Shaping a minibinder for a DSBA-like thioredoxin domain

The starting design is a 63-residue minibinder with three helices, set against a DSBA-like thioredoxin domain-containing protein from Parvularcula.

Target sequence: MTDLRIYFHPRSPYSRLGLHIVRQERLAERADLSVHVFEGPPEGTAFLNPTDSKPKLRYILQDAPRMTLRAGLAIAPPLRPEPDYAAGIAAFYQAREQGKGLDFAIALSDARWGRSADIADESVLQECAEEAGVELGGGTDTEAHRAEDRAWISKDQVFGVPFAVIDRSGKTEPFWGQERFALIAESLIEG

Starting binder sequence: MAKYKKLTKAQAKRLDELLARLKKAGKPGDTGKKVYDNWMKAVDTEEKEDPDLFIEWARLMIF

Folding the sequences together gives this model.
């Protein structure tokens, strides 16, 4: 039995690229796929934000758009003020309960980084839900889902996104960064 | 602790105007090279002419 856990956040343009690879490679047909929200590293672990490195900041401004465009995806600039992610994350958990976690995560990330849409807006979230085939409005226990994802983040020691873990009965193989996601399909076959 | 300056109101307005221009420049039908070149022209300009605005733009790209 093989599980594949994918970690994302809609604030990350790179996690969007990882999610698209998961879809394009049809990885859900090769493993039991689950999609999780990364809101920070495990308790007691420092979250290293690259904003302390000016050369890395310059690199990201160049690399994020070029990798997005190489993937055949539209790239739009970030929003100011920073959107409130709470509503989008709550909507994602509703989508995950309906078996649409991957599709909604992609729709949410495409809205954020392909169209500069404010994912705090209910109308934007409804468009994402329509795109993913999700019914919103019933609500969910968001904190229970967040606690579940924090537990998985701690177990897998996730430190950034996109991140993936292949789990074969407790034997894990991690992948960090969207370009490493290209290796997942091959690793699932060889497993 | 914050390690980067808070933008002035004038800098924040200029950043908002830049982001709006980048959003419009990515219209359907534009080639990837054209979109990338336009984006990098803005990056190079702001890195030279307004480093604080440049840093804030980069921070908005990172999680």
């Amino acid at each position: 039995m093989t599980d594949l856990r994918i970690y994302f956040h809609p604030r990350s343009p790179y996690s969007r690229l990882g999610l698209h690879i998961v879809r394009q490679e049809r990885l859900a047909e090769r493993a039991d796929l689950s999609v999780h929200v990364f809101e920070g590293p495990p308790e007691g672990t420092a979250f290293l934000n690259p904003t302390d490195s000016k050369p890395k900041l310059r690199y990201i401004l160049q690399d994020a758009p070029r990798m997005t465009l190489r993937a055949g995806l539209a790239i739009a600039p970030p929003l100011r003020p920073e959107p409130d992610y709470a509503a989008g994350i709550a909507a994602f958990y509703q989508a995950r309960e309906q078996g649409k976690g991957l599709d909604f995560a992609i729709a949410l990330s495409d809205a954020r980084w392909g169209r500069s849409a404010d994912i705090a807006d209910e109308s934007v979230l409804q468009e994402c839900a329509e795109e993913a085939g999700v019914e919103l409005g019933g609500g969910t226990d968001t904190e229970a889902h967040r606690a579940e994802d924090r537990a998985w983040i701690s177990k897998d020691q996730v430190f950034g996104v996109p991140f993936a873990v292949i789990d074969r009965s407790g034997k894990t193989e991690p992948f960090w960064g969207q370009e490493r996601f290209a290796l997942i399909a091959e690793s699932l076959i060889e497993g | 602790m914050a390690k980067y300056k808070k933008l002035t109101k004038a800098q924040a307005k200029r950043l908002d105007e830049l982001l709006a221009r980048l959003k419009k420049a990515g219209k359907p039908g534009d080639t990837g090279k054209k979109v990338y070149d336009n984006w990098m022209k803005a990056v190079d300009t702001e890195e030279k002419e307004d480093p604080d605005l440049f840093i804030e733009w980069a921070r908005l790209m990172i999680f």

The binder's first helix lies along the target loop holding P77, P78 and R80. Its second meets the target helix bearing R58, L61 and Q62. Its third covers target L57 and L61, then ends in a tail that reaches target H9, R11 and F38. All the structures here are models, and the binding outcomes are predicted from them rather than measured.

Every change is made in the binder, and each mutant is compared with the baseline, the best design up to that point.

1. Problem: What does F63→M do at the tip of the tail? Solution: The mutant ranks about the same, so the baseline stays. Methionine keeps the ring's contacts with target H9, R11, S12 and F38 but gives up F47 and V161. A flexible nonpolar side chain seems an adequate substitute here.

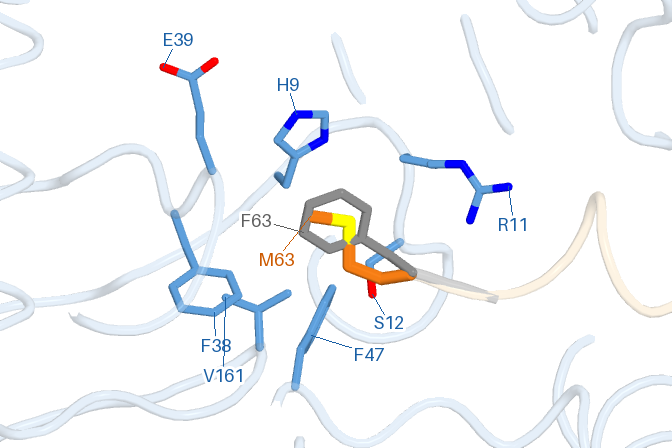
F63→M near target H9, R11 and F38, with the old side chain gray, the new one orange and target residues blue. Only one of the repeated predictions is pictured each time, with dashes for its possible hydrogen bonds; a bond that most other predictions lack is treated as absent in the text.

2. Problem: How does M40→S, in the second helix, affect the model? Solution: The modelled interaction gets weaker, and M40 stays. Methionine rests against target Q62, whereas serine makes no lasting contact, probably because it is too short. Binder V35 also loses touch with target L69.

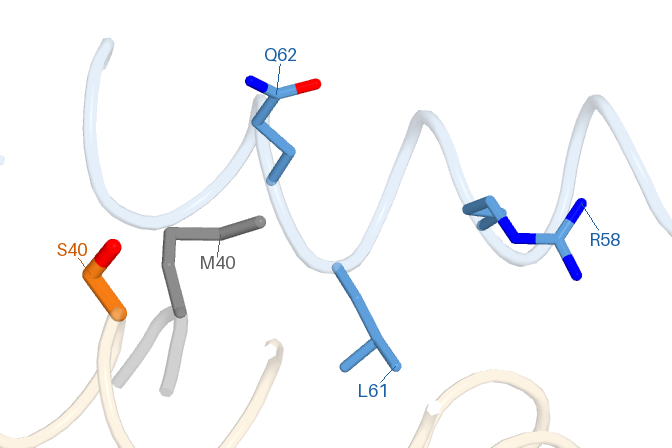
M40→S beside target R58, L61 and Q62.

3. Problem: What follows from L60→Q, late in the third helix? Solution: This is a far poorer predicted binder and is dropped. Leucine lies against target P78 and R80, while glutamine keeps P78 but trades R80 for E82. A polar amide is probably a poor match for the proline ring and the carbon stem of arginine.

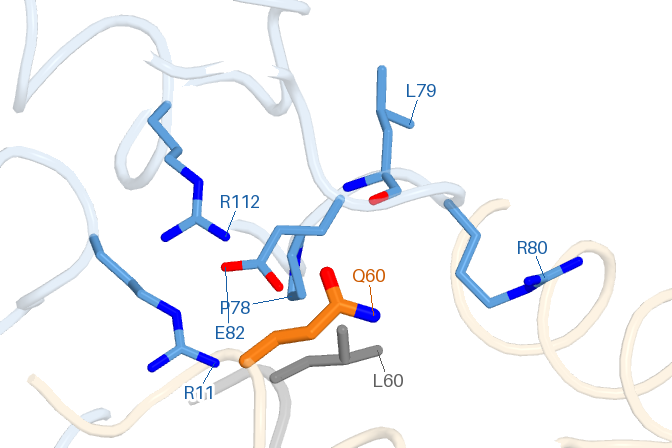
L60→Q with target P78, R80 and E82.

4. Problem: How does K23→Q + F54→E, in the first and third helices, compare? Solution: It ranks far worse, and neither change is kept. In the baseline, K23 touches target P77 and S116, and F54 covers target R58 and L61. The mutant cannot be placed reliably on the target. Putting a charge against L61 is a plausible cause, but the two changes are not tested separately.

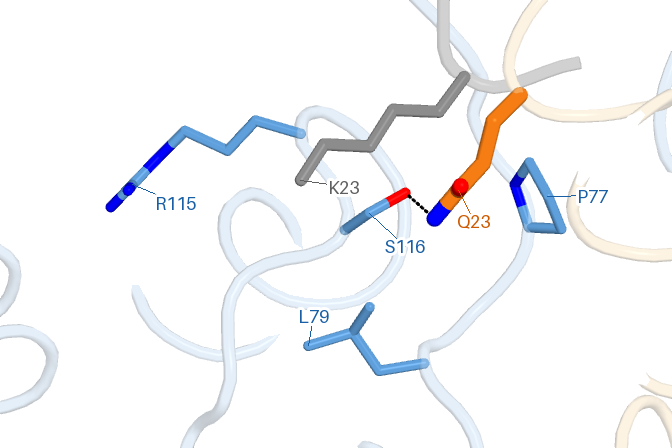
K23→Q near target P77 and S116.

5. Problem: What happens with L60→K? Solution: The change is predicted to destabilize the complex greatly, so leucine remains. Lysine still touches target P78 but, like glutamine, loses R80. Its positive charge may also be unwelcome so near that arginine.

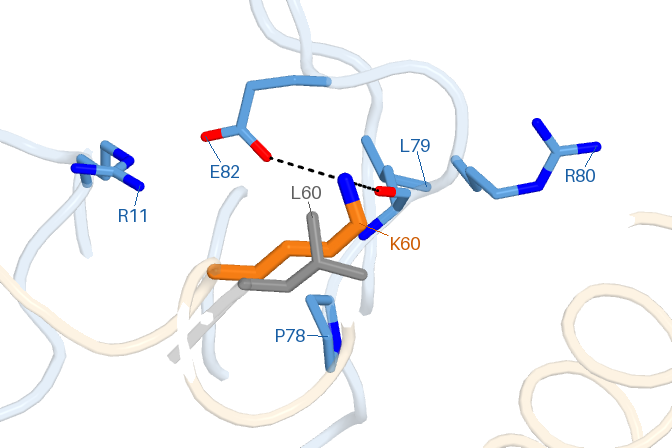
L60→K with target P78, R80 and E82.

6. Problem: Where does A58→V + F63→M, in the third helix and tail, leave the design? Solution: The mutant is expected to be a weaker binder and is set aside. Valine touches target L57 and L61, just as alanine does, so its added bulk finds no new partner. Methionine gains target E39 but lacks S12, F47 and V161. Since F63→M alone is neutral, valine or the pairing may be responsible.

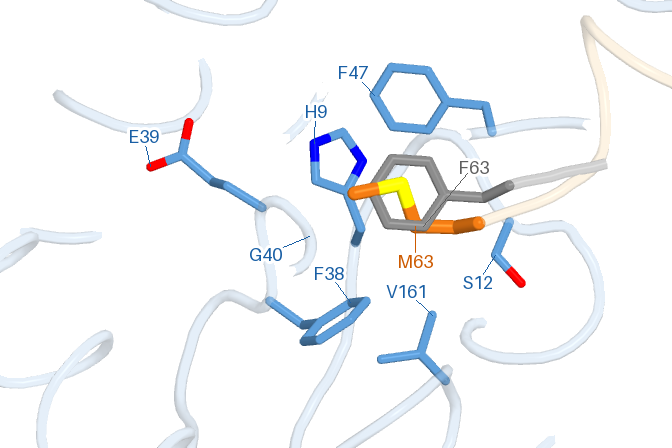
F63→M among target H9, F38, E39 and V161.

7. Problem: What does the charge reversal K3→D do in the opening loop? Solution: The ranking hardly moves, and the baseline is unchanged. Lysine touches target D52, while aspartate has no steady partner, and binder Y4 lets go of target T51. These contacts appear to contribute little.

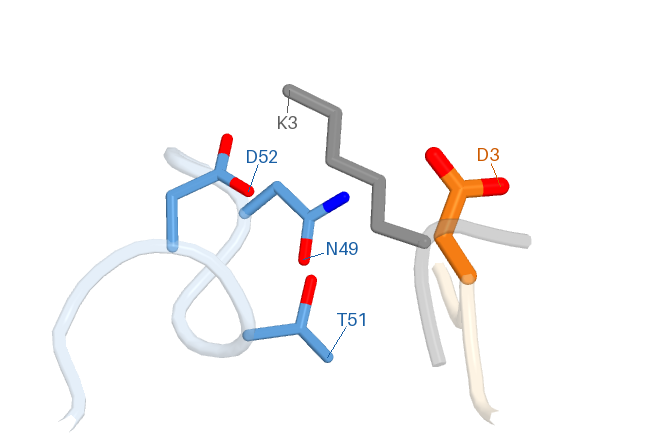
K3→D near target N49, T51 and D52.

8. Problem: How does L15→E + V43→D, in the first and second helices, fare? Solution: The modelled interaction gets much weaker, and both changes are discarded. Baseline L15 leans on target R80, and V43 on target R58 and L61. The mutant yields no dependable bound arrangement. Although both acids could in principle pair with arginines, losing nonpolar packing at either site may cost more.

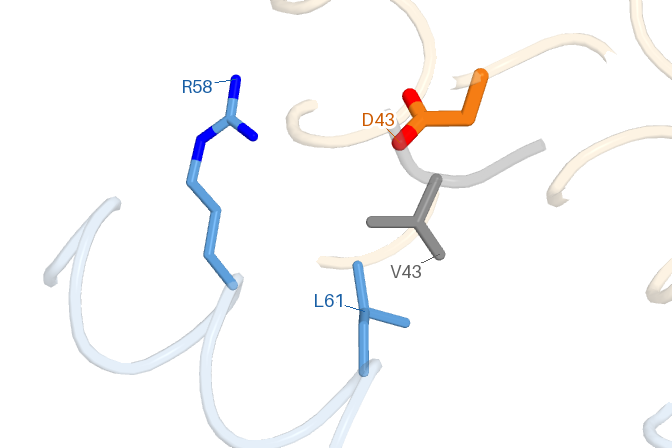
V43→D beside target R58 and L61.

9. Problem: What is the effect of E46→M, in the second helix? Solution: The mutant ranks better and becomes the baseline. Neither side chain holds a contact with the target, so there is no direct explanation. Elsewhere, binder D52 gains a salt bridge to target K54, and binder Y36 and F54 reach target P65 and L57 respectively, while binder Y4 leaves target T51 and binder V43 leaves target L61. The helices may be settling a little differently.

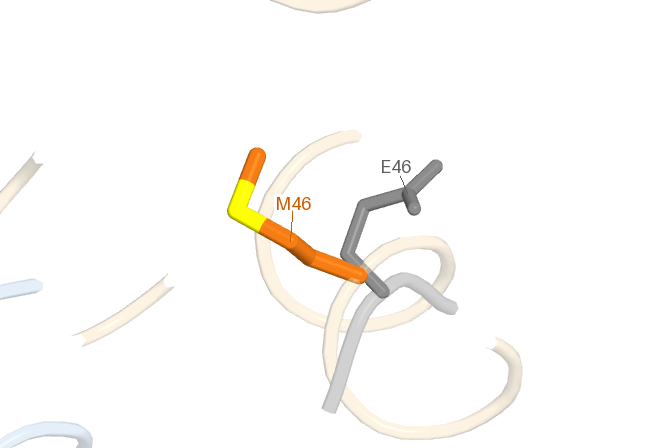
E46→M, with no target residue close enough to be drawn.

10. Problem: With M46 in place, what does A58→V + F63→M do? Solution: The pair is predicted to stabilize the complex and is carried forward. Alanine only grazes target L57 and L61 in this baseline, whereas valine sits against both and reaches P50 and I60. Methionine gives up target G40 and F47, but its backbone forms a hydrogen bond with that of target V161. The same pair ranks worse in mutant 6, so its value seems to depend on how the rest of the binder sits.

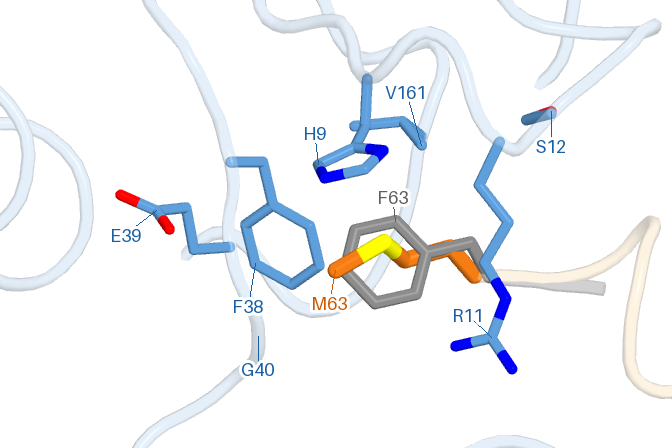
F63→M among target H9, R11, F38 and V161.

11. Problem: What comes of K3→D + L15→F + I55→K + I62→T, spread along the chain? Solution: This is a better predicted binder, and all four changes enter the baseline. Position 3 stays marginal, and F15 lies on target R80 as leucine did. K55 exchanges isoleucine's contacts with target K54 and L57 for packing on P50 and a salt bridge to target D52. T62 loses isoleucine's contact with target P50 but makes a backbone hydrogen bond to target R11. The new charge pair may help, though no single change can be credited.

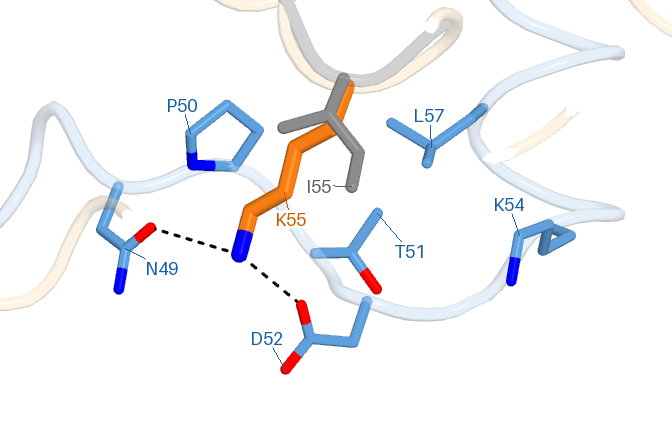
I55→K with target P50, D52, K54 and L57.

12. Problem: How does E47→D, in the second helix, compare? Solution: Predicted binding is essentially unchanged, and E47 is retained. The shorter acid no longer lies along target R58 but preserves the salt bridge to it, suggesting that charge matters more than length here.

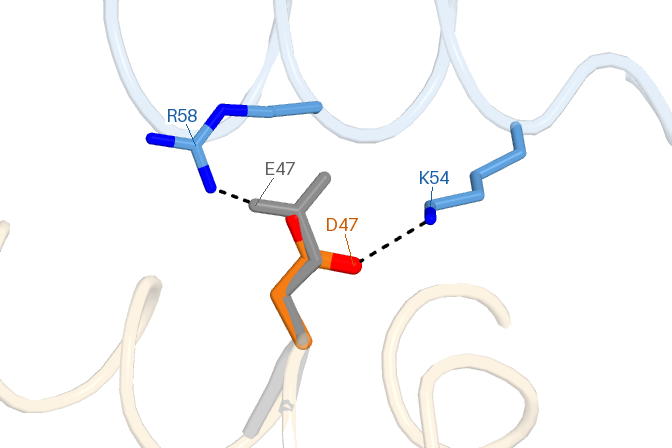
E47→D near target K54 and R58.

13. Problem: What does L60→V do? Solution: The mutant is expected to be a much weaker binder, so L60 stays. Valine keeps target P78, E82 and the backbone hydrogen bond to target R112, but loses R80, as glutamine and lysine do. Being nonpolar is apparently not enough, and leucine's reach and shape seem to matter too. Valine also suits helices less well.

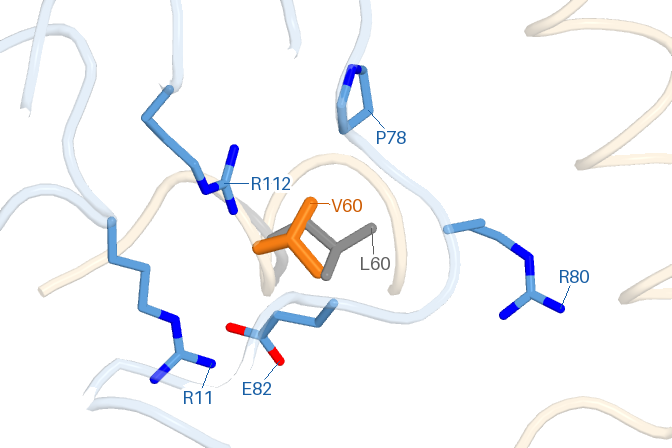
L60→V with target P78, R80, E82 and R112.

14. Problem: What follows from L22→K, in the first helix? Solution: It ranks far worse and is not adopted. Leucine rests on target P77, and with lysine the model finds no convincing way to dock the binder. A charge may disrupt this nonpolar contact, or the packing of the binder's own helices.

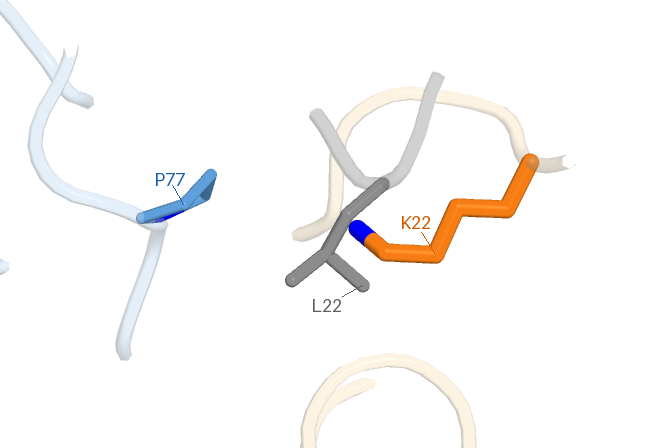
L22→K near target P77, with the mutant laid onto the baseline's pose.

15. Problem: How does G32→P + V58→A, in a loop and the third helix, fare? Solution: The modelled interaction gets far weaker, and the baseline stands. Alanine keeps target L57 and L61 but loses valine's contacts with P50 and I60. Proline, like glycine, only brushes target L69, yet neighbouring binder T31 comes away from target L73 and A74. An underfilled patch, a stiffened loop or both could account for the result.

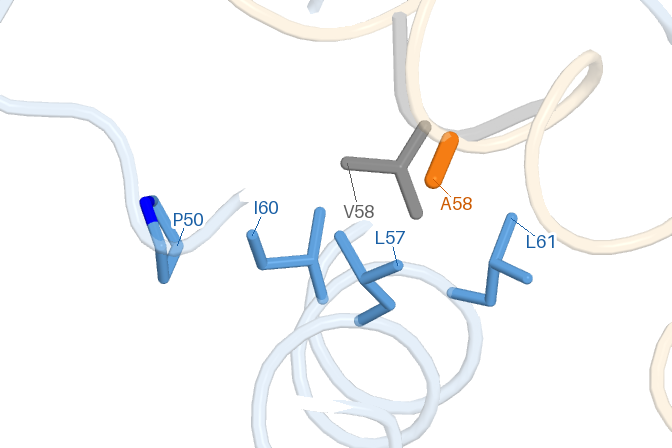
V58→A with target P50, L57, I60 and L61.

The best design overall is mutant 11, which carries K3→D + L15→F + E46→M + I55→K + A58→V + I62→T + F63→M. It ranks far better than the start, and its interface is modelled with confidence.

Final binder sequence: MADYKKLTKAQAKRFDELLARLKKAGKPGDTGKKVYDNWMKAVDTMEKEDPDLFKEWVRLMTM

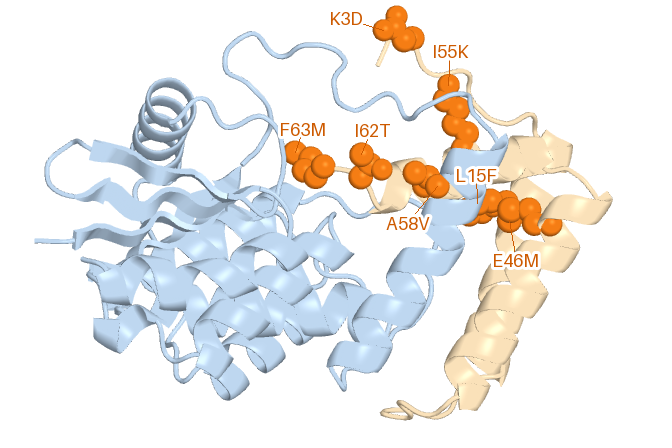
The whole final complex, with the target pale blue, the binder pale orange and side chains that differ from the start as orange spheres.

For this target, the predictions favor nonpolar cover over two neighbouring surfaces. On the proline-rich loop, binder L19, L22 and L60 meet target P77 or P78, and leucine is preferred at 60 over every alternative tried. Around target L57 and L61, binder W39, F54, W57 and V58 supply the packing, though valine at 58 is favored only in company with M46 and M63. Binder M40 provides the reach to target Q62, and either phenylalanine or methionine at 63 can lie against target H9, R11 and F38.

Around this core, the best model pairs opposite charges: binder D16 with target R80, binder D44 and E47 with target R58, binder D52 with target K54, and binder K55 with target D52. Either acid serves at 47, and position 3 tolerates either charge.

The predictions argue against glutamine, lysine or valine at binder position 60, lysine at 22 and serine at 40. Acids at 15, 43 and 54, glutamine at 23 and proline at 32 also call for caution, although each is tested only alongside another change.